The target is an acyltransferase from Pseudomonadota, and the chain shown may be only one domain of it. The binder is a minibinder of 81 residues. Residues are numbered along each chain as printed.

Target sequence: MNRFNPGYFTEDELRDFGIASVGVNVRVARNCTIIGLANISIGDNVRIDGYSTITASGEGFFKLGSYIHLGGHSTILATGGVVMDDFTCISHGVRIYTTSDDYSGEIITNP

Starting binder sequence: SPRPVRVELPPNVVYELFDADGRLLKSGRSNKDLEAPPMQPGDRIRFVAPLHFKPSEGAEPVTERVEQTLVVERDNTVRLR

How does the starting design sit? Two of its strands run along strands of the target. In strand 1, Arg6 and Glu8 make backbone hydrogen bonds with the target's Tyr97 and Arg95. In strand 6, Val78 and Leu80 do the same with the target's Gly81, Val83 and Asp85. Between these edges, the binder's Leu51, His52, Gln68 and Leu70 lie against the target's Phe87, Cys89, His69 and Ile96. Two salt bridges add charge pairing: binder Glu8 with target Arg95, and binder Arg79 with target Asp85.

The structures are computed, and so is every verdict on whether a substitution helps, hurts or leaves binding alone; nothing here is measured. Each candidate is compared with the baseline, the best design so far.

## Candidate 1: R6F/L9E

Evaluate R6F/L9E: better binder, worse binder, or equivalent?

Prediction: Worse binder. The baseline stays as it is. Arg6 starts out paired through its backbone with the target's Tyr97 and resting against it, while Leu9 only grazes Val94. Afterward Phe6 merely brushes Val94 and Arg95, and Glu9 brushes His92. The neighbor Glu8 loses all its contacts with Arg95, including the salt bridge, while Arg3 takes up backbone pairing with Tyr97. It seems likely that strand 1 has shifted along the target, though the model cannot say which substitution is responsible.

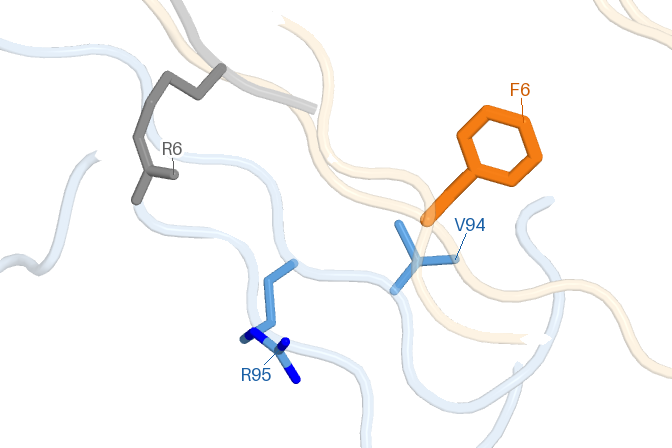
R6F in close-up, with the old side chain in gray, the new one in orange and the target's Val94 and Arg95 in blue; the old binder is laid onto the new pose. These views use one predicted model apiece and draw its polar contacts as dashes; some don't hold up in repeat predictions, and the text doesn't count them.

## Candidate 2: E8Q/T77I

Kindly let me know what you would expect E8Q/T77I to do to the strength of binding, if anything.

Prediction: Probably nothing. The baseline is unchanged. Glu8 pairs with the target's Arg95 through both backbone and charge, and also touches Tyr97. Gln8 keeps the backbone pairing and still lies against Arg95, but the salt bridge and the Tyr97 contact go. Ile77 rests on the target's Phe61, just as Thr77 does. Elsewhere Pro10 reaches Ser91 and His92, Val78 reaches Ile96, and Gln68 leaves Cys89. Perhaps the added contacts make up for the lost charge pair.

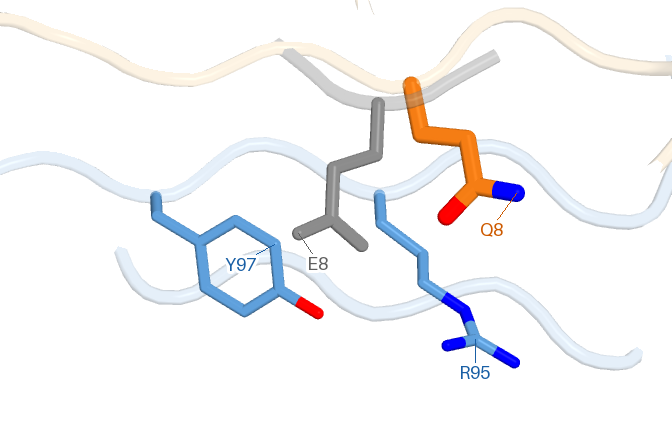
E8Q in close-up, with the target's Arg95 and Tyr97.

## Candidate 3: E8Y/T77H/R79E

Following E8Y/T77H/R79E, how does the binder compare with the baseline in its binding to the target?

Prediction: It binds far worse than the baseline, which therefore stands. In the baseline, Glu8 holds the target's Arg95, Thr77 rests on Phe61, and Arg79 lies against Val83 and Asp85 with a salt bridge to Asp85. The model gives no reliable placement for the three new side chains, so their contacts cannot be read. One plausible contribution is charge: Glu79 would put a negative group where the target already has a negative Asp85. The three changes come together, so none can be blamed alone.

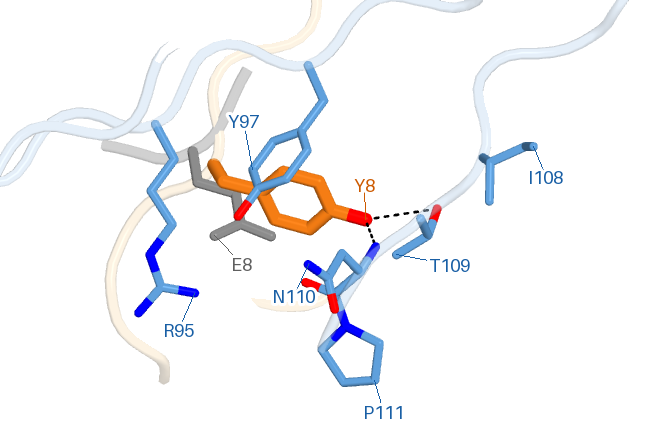
E8Y in close-up, with the target's Arg95, Tyr97 and residues Ile108 to Pro111.

## Candidate 4: R3Q/L9I

Say whether R3Q/L9I raises binding.

Prediction: It doesn't; binding is flat, and the baseline is kept. Arg3, in the loop before strand 1, uses its side chain to hydrogen-bond the backbone of the target's Ser100, and it also lies against Ser100 and Asp101. Gln3 gives that up and rests on Thr99 instead. Leu9 has only a glancing touch on Val94, and Ile9 has no lasting contact at all. Meanwhile Glu8 gains a hydrogen bond to Tyr97 and Val78 gains contact with Ile96, which may balance the loss.

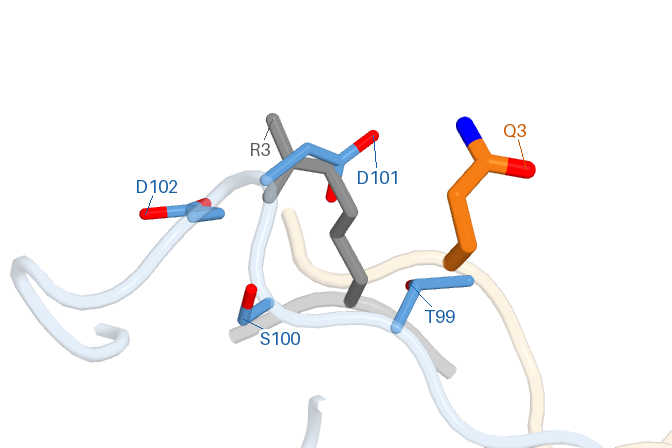
R3Q in close-up, with the target's Thr99, Ser100, Asp101 and Asp102.

## Candidate 5: R3P/E8I

Hypothetically, would R3P/E8I make this binder worse at binding the target or better?

Prediction: Better. Both substitutions are carried forward into a new baseline. Pro3 swaps Arg3's contacts at Ser100 and Asp101 for one with Thr99. Ile8 keeps the backbone pairing with the target's Arg95 and still lies against it, but can no longer form a salt bridge. Binder Asp33 now forms one with Arg95 instead, and Val78 touches Ile96. A fair inference is that Arg95 still has a negative partner, so position 8 can afford to be nonpolar. The pair is tested together, so the credit is shared.

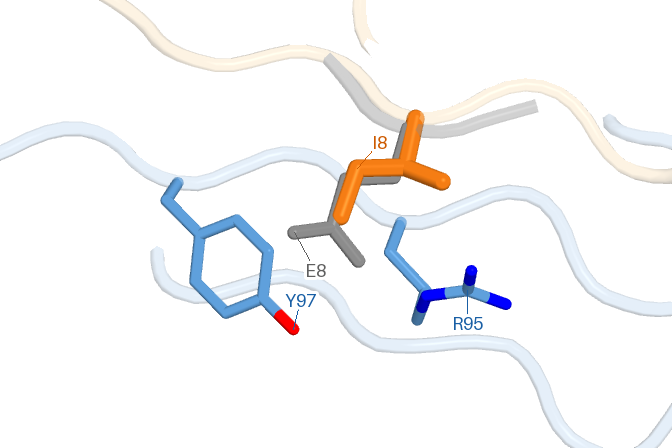
E8I in close-up, with the target's Arg95 and Tyr97.

## Candidate 6: F53Y/S56L

Does F53Y/S56L compromise recognition of the target?

Prediction: No, recognition is unaffected, and the baseline does not move. Phe53, in strand 4, has no lasting contact with the target. Tyr53 settles against the target's Tyr67 and Phe87, an aromatic neighborhood. Position 56 sits in a loop and touches nothing steadily, whether it is serine or leucine. The contacts do not explain why the added packing at position 53 brings no predicted gain.

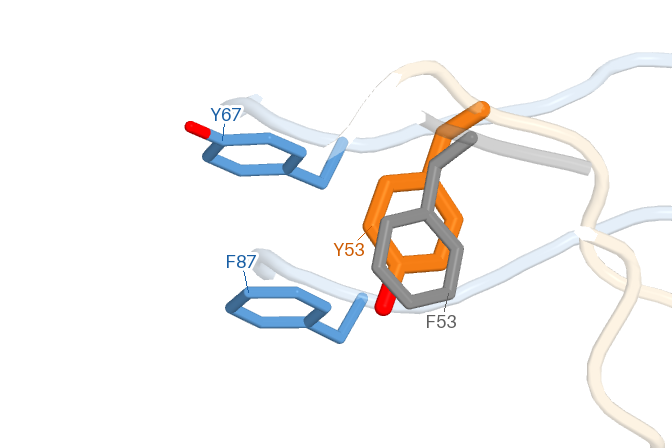
F53Y in close-up, with the target's Tyr67 and Phe87.

## Candidate 7: P2D/P50H/L70E

Evaluate P2D/P50H/L70E: better binder, worse binder, or equivalent?

Prediction: A far worse binder. The baseline remains. Before the change, Pro2 lies against the target's Asp101, Pro50 grazes Cys89 and Ser91, and Leu70, in strand 5, rests on Ile96. None of the replacements can be placed with any certainty. Glu70 is the easiest to reason about, since a charged side chain is a poor partner for nonpolar Ile96, but its share of the predicted loss is not isolated.

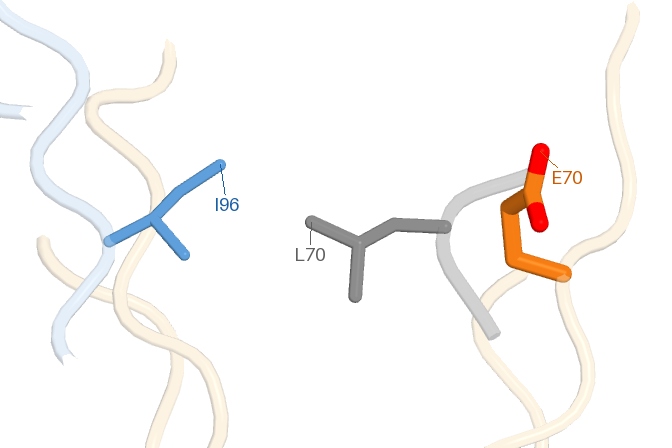
L70E in close-up, laid onto the earlier design's pose, with the target's Ile96.

## Candidate 8: K54E/L70F

Kindly let me know what you would expect K54E/L70F to do to the strength of binding, if anything.

Prediction: Probably weaken it. The baseline holds. Lys54 has no lasting contact with the target, whereas Glu54 lightly touches Asn25, Arg27 and Tyr67. Phe70 keeps Leu70's contact with Ile96 and adds Val94. On paper both positions gain, so the contacts do not explain the predicted loss. The lesson is that more touching need not mean better predicted binding.

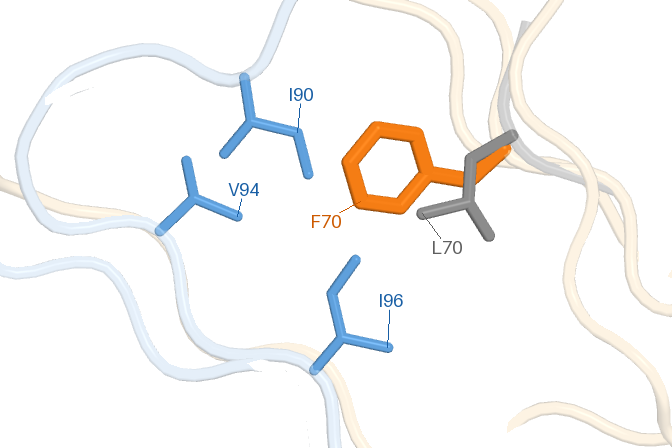
L70F in close-up, with the target's Ile90, Val94 and Ile96.

## Candidate 9: V5R/L51K/L80A

Following V5R/L51K/L80A, how does the binder compare with the baseline in its binding to the target?

Prediction: It binds comparably, and the baseline stays put. Val5 rests on the target's Thr98; Arg5 does too, and its side chain also hydrogen-bonds the backbones of Gly80 and Thr98. Lys51 gives up Phe87, keeps Cys89 and adds His69. Ala80 keeps its backbone pairing with Val83 and Asp85 and its contacts with Met84 and Ile90, but drops Thr88. Elsewhere Pro3, Ile8 and Phe47 gain contacts with Ser100, Tyr97 and Val94. Asp33 loses its salt bridge with Arg95, and Gln68 loses its contact with Thr88 and its hydrogen bond to Cys89's backbone. The gains and losses may simply offset each other.

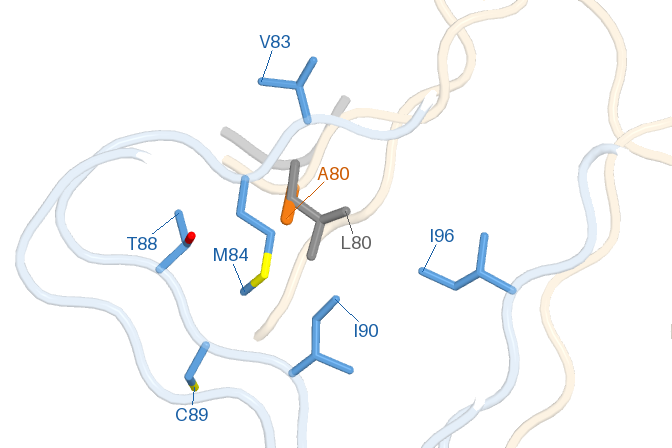
L80A in close-up, with the target's Val83, Met84, Thr88, Cys89, Ile90 and Ile96.

## Candidate 10: V7A/L51I/N76S

Say whether V7A/L51I/N76S raises binding.

Prediction: It doesn't; it lowers it by a large margin. The baseline is retained. Val7 only skims the target's Arg95 and Ile96, Leu51 lies against Phe87 and Cys89, and Asn76 skims Gly80, Gly81 and Thr99. The new side chains have no dependable placement. All three changes are modest in size and character, and the contacts give no reason for so large a predicted drop.

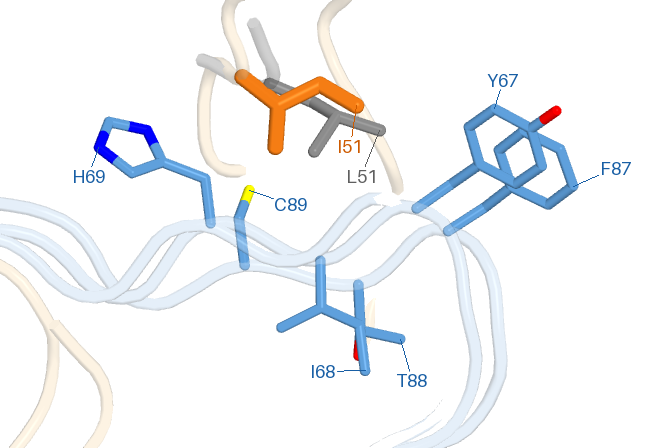
L51I in close-up, laid onto the earlier design's pose, with the target's Tyr67, Ile68, His69, Phe87, Thr88 and Cys89.

## Candidate 11: D33E/R79E

Hypothetically, would D33E/R79E make this binder worse at binding the target or better?

Prediction: Much worse. The baseline survives. Asp33 holds the target's Arg95 through a salt bridge, and Arg79 holds Asp85 the same way while resting on Val83. The model is unsure where either glutamate goes. D33E preserves the negative charge, while R79E reverses a positive one beside Asp85, so like charges meeting there is the more natural suspicion. It remains an inference, because the two are changed together.

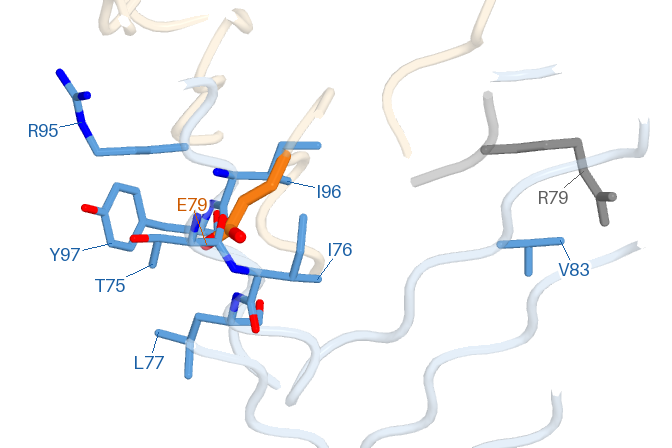
R79E in close-up, laid onto the earlier design's pose, with the target's Val83, Arg95, Ile96, Tyr97 and residues Thr75 to Leu77.

## Candidate 12: R6Y/V7W/D33I

Does R6Y/V7W/D33I compromise recognition of the target?

Prediction: Yes, recognition is badly compromised, and the baseline stands. Yet Tyr6 keeps the backbone pairing and contact with the target's Tyr97 and adds Tyr103, while Trp7 now lies against Val94 and Ile96. Ile33 touches nothing, so the salt bridge with Arg95 disappears. Pro3 gains Ser100, Pro10 loses Gly93, and Val78 loses Ile96. Is the missing salt bridge the answer? Not by itself, it seems: candidate 9 loses it too and is predicted to hold level. The contacts leave the size of this drop unexplained.

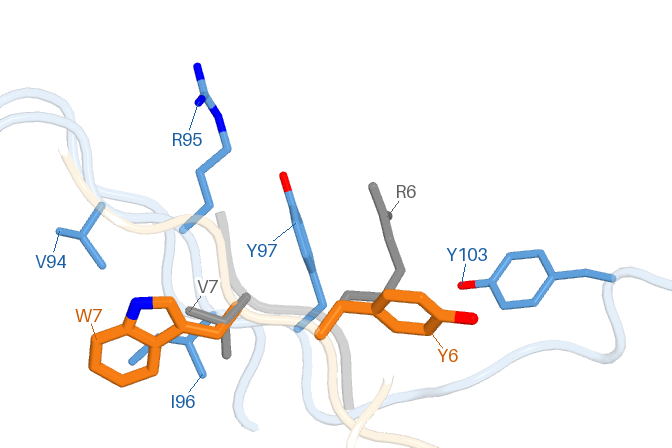
R6Y and V7W in close-up, with the target's Val94, Arg95, Ile96, Tyr97 and Tyr103.

## Candidate 13: F47N/N76D/V78T

Evaluate F47N/N76D/V78T: better binder, worse binder, or equivalent?

Prediction: A far worse binder, so the baseline is untouched. Phe47 grazes the target's Cys89, and Asn76 grazes Gly80, Gly81 and Thr99. Val78 does more, pairing through its backbone with Gly81 and Val83 and resting on Ile96 and Thr98. The replacements cannot be placed reliably. All three are polar or charged, and trading nonpolar Phe47 and Val78 for polar side chains may cost contact with the target's nonpolar surface. The shares cannot be separated.

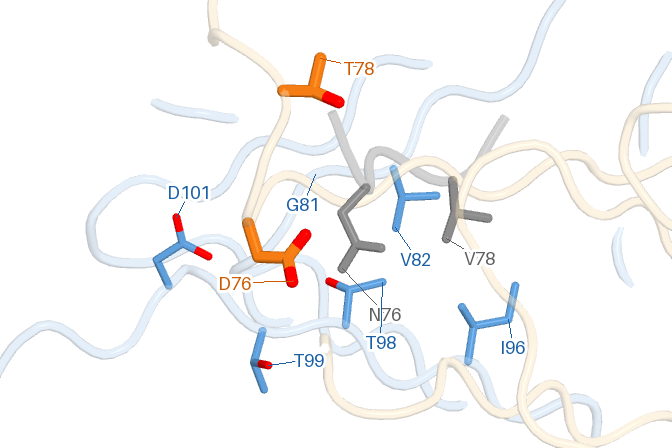
V78T and N76D in close-up, laid onto the earlier design's pose, with the target's Gly81, Val82, Ile96, Thr98, Thr99 and Asp101.

## Candidate 14: A49L/L80Y

Kindly let me know what you would expect A49L/L80Y to do to the strength of binding, if anything.

Prediction: Probably weaken it greatly. The baseline remains in place. Ala49 just touches the target's Cys89 and Ser91, while Leu49 lies firmly against Ser91. Tyr80 keeps everything Leu80 has, namely the backbone pairing with Val83 and Asp85 and the contacts with Met84, Thr88 and Ile90. It adds Cys89, including a side-chain hydrogen bond to that residue's backbone. Ile8 gains Tyr97, and Val78 trades Ile96 for Val82. Both new side chains are larger, so crowding is possible, but the contacts do not show it.

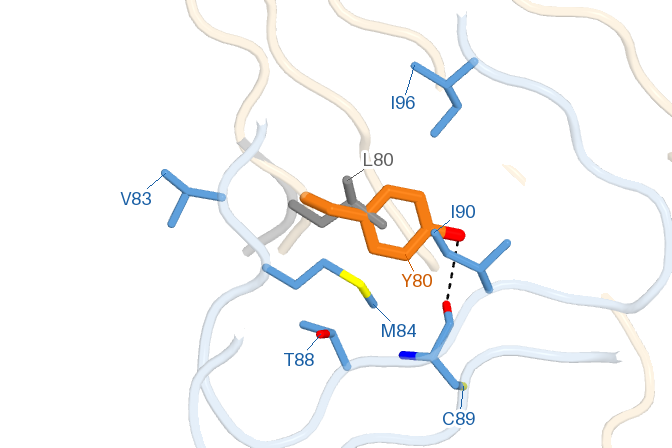
L80Y in close-up, with the target's Val83, Met84, Thr88, Cys89, Ile90 and Ile96.

## Candidate 15: F53Y/S56L/N76G

Following F53Y/S56L/N76G, how does the binder compare with the baseline in its binding to the target?

Prediction: It binds better than the baseline, and all three substitutions are carried forward. Tyr53 now rests on the target's Arg47 and His69, Leu56 touches nothing, and Gly76 still skims Gly80 and Gly81 but not Thr99. Ile8 gains Tyr97, Phe47 gains Val94, and Ala49 gains a backbone hydrogen bond to Ser91. Gln68 loses Thr88 and its bond to Cys89's backbone, and Val78 loses Ile96. Candidate 6 is the useful control: F53Y/S56L alone, on this same baseline, is predicted to be flat. The gain therefore seems to need N76G, perhaps because the smaller residue lets the strand settle differently.

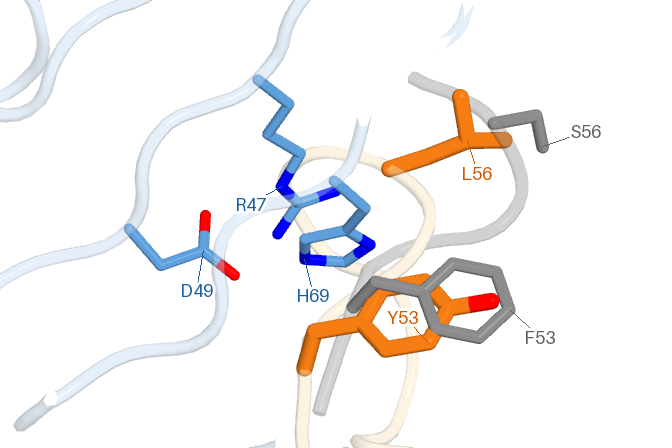
F53Y and S56L in close-up, with the old binder laid onto the new pose and the target's Arg47, Asp49 and His69.

## Candidate 16: P3K/F47P/L70R

Say whether P3K/F47P/L70R raises binding.

Prediction: It doesn't; it lowers it severely. The baseline is kept. Pro3 rests on the target's Thr99, Phe47 on Val94 and Leu70 on Ile96, and the model cannot settle where any of the replacements sit. As with Glu70 earlier, Arg70 would set a charge against nonpolar Ile96, which may contribute. Lys3 and Pro47 could matter as well.

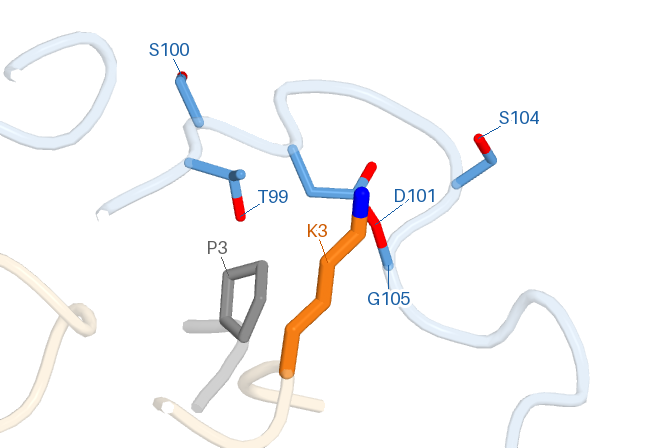
P3K in close-up, laid onto the earlier design's pose, with the target's Thr99, Ser100, Asp101, Ser104 and Gly105.

## Candidate 17: N31E/Q68A

Hypothetically, would N31E/Q68A make this binder worse at binding the target or better?

Prediction: Better. Both substitutions join the baseline. Position 31 touches nothing before or after. Gln68, in strand 5, rests on the target's Cys89, Ile90 and Ser91 and hydrogen-bonds Ser91; Ala68 only skims Cys89 and Ile90. In return, Phe47 reaches Ile90, Leu51 reaches His92, and His52 makes a backbone hydrogen bond to His92 in place of its side-chain packing there. Ala49 loses its bond to Ser91, and Leu80 loses Ile90. Perhaps the smaller alanine leaves room for its neighbors, though N31E is not ruled out as a contributor.

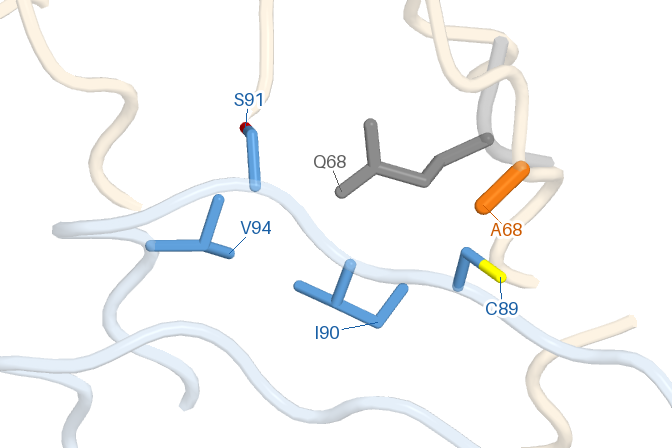
Q68A in close-up, with the target's Cys89, Ile90, Ser91 and Val94.

## Candidate 18: R6E/P55L

Does R6E/P55L compromise recognition of the target?

Prediction: Yes, recognition is compromised, and the baseline stays. Glu6 keeps both the backbone pairing and the contact with the target's Tyr97. Pro55, in a loop, makes a backbone hydrogen bond to Arg27, whereas Leu55 has no lasting contact. His52 returns to resting on His92 but loses its backbone bond there, Leu51 loses His92, and Leu80 regains Ile90. The lost backbone bonds may contribute, but the two substitutions are not separated.

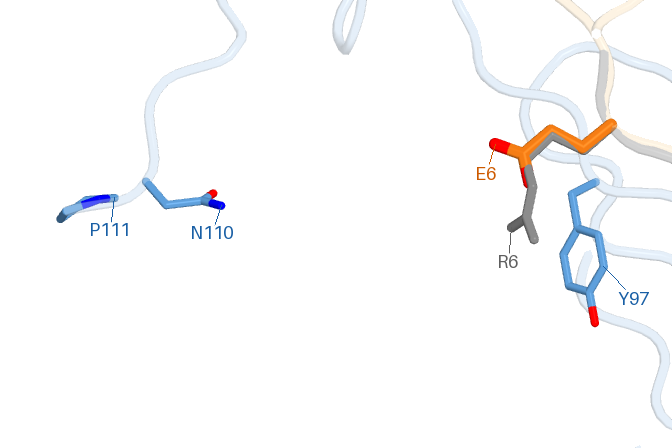
R6E in close-up, with the target's Tyr97, Asn110 and Pro111.

## Candidate 19: P2N/R6M/F47Y

Evaluate P2N/R6M/F47Y: better binder, worse binder, or equivalent?

Prediction: Worse binder. The baseline is not replaced. Asn2 trades packing on the target's Asp101 for Ser100, and gains hydrogen bonds to Asp101 from both its backbone and its side chain. Met6 repeats Arg6's contacts with Tyr97. Tyr47 only skims Ile90 and Val94, where Phe47 rests firmly. His52 loses its backbone bond to His92, Val66 loses Ser91 and Val78 loses Val82, while Leu80 gains Ile90. Tyrosine's added polar group may suit that nonpolar patch less well than phenylalanine, though this is not tested alone.

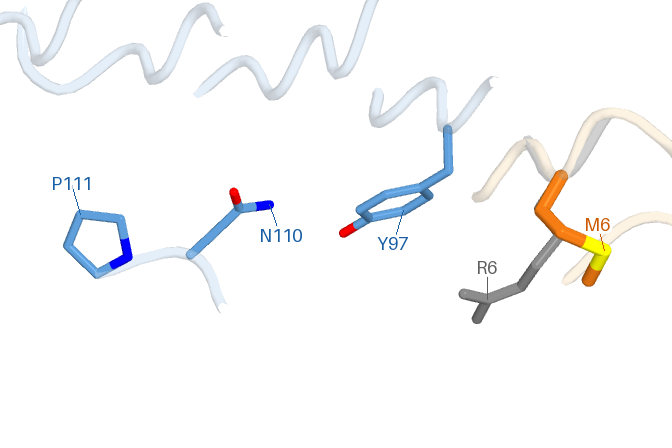
R6M in close-up, with the target's Tyr97, Asn110 and Pro111.

## The final design

Which design finishes on top? It is candidate 17, which carries R3P/E8I/N31E/F53Y/S56L/Q68A/N76G relative to the start and is predicted to bind far better than the starting design.

Final binder sequence: SPPPVRVILPPNVVYELFDADGRLLKSGRSEKDLEAPPMQPGDRIRFVAPLHYKPLEGAEPVTERVEATLVVERDGTVRLR

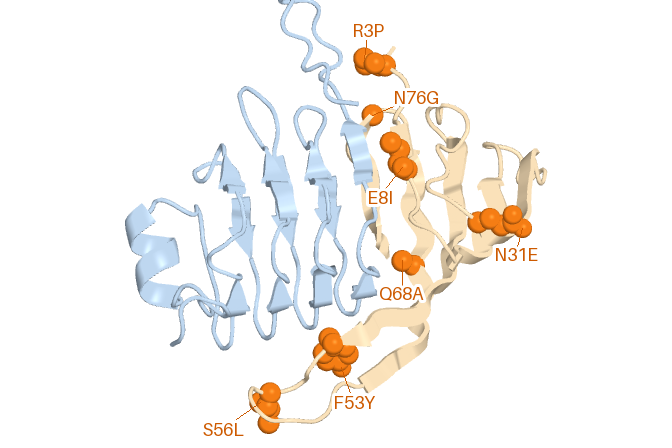
The whole final complex, with the target in pale blue, the binder in pale orange and the side chains that differ from the start as orange spheres.

## What does this target want from a binder?

The predictions favor two paired edges with a mostly nonpolar middle. Along strand 1, positions 6 and 8 pair by backbone with the target's Tyr97 and Arg95. Arg6 is best left alone: phenylalanine, tyrosine, glutamate and methionine there all appear in losing candidates, though never by themselves. Position 8 accepts glutamine at no predicted cost and isoleucine within a winning pair. Asp33 can supply the negative partner for Arg95, which looks helpful rather than essential.

Along strand 6, positions 78 and 80 pair with the target's Gly81, Val83 and Asp85. Arg79 should stay positive opposite Asp85, since both candidates with glutamate there are predicted to fall far behind. Glycine at position 76 has the clearest support of any single change. Leu80 tolerates alanine in one level candidate, while tyrosine appears in a much poorer one.

In the middle, the predictions favor Leu70 against Ile96 and Phe47 against Ile90 and Val94. Every replacement tried at either position sits in a losing candidate, whether charged, polar or simply bulkier. A small alanine at position 68 fits well beside them, and proline at position 3 suits the loop near Thr99, each within a winning pair.

What should be avoided? Negative charge facing Asp85, charge facing Ile96, and the belief that more contacts must mean tighter binding. Because most substitutions are tried in company, these remain predicted preferences, and testing them one at a time would sharpen them.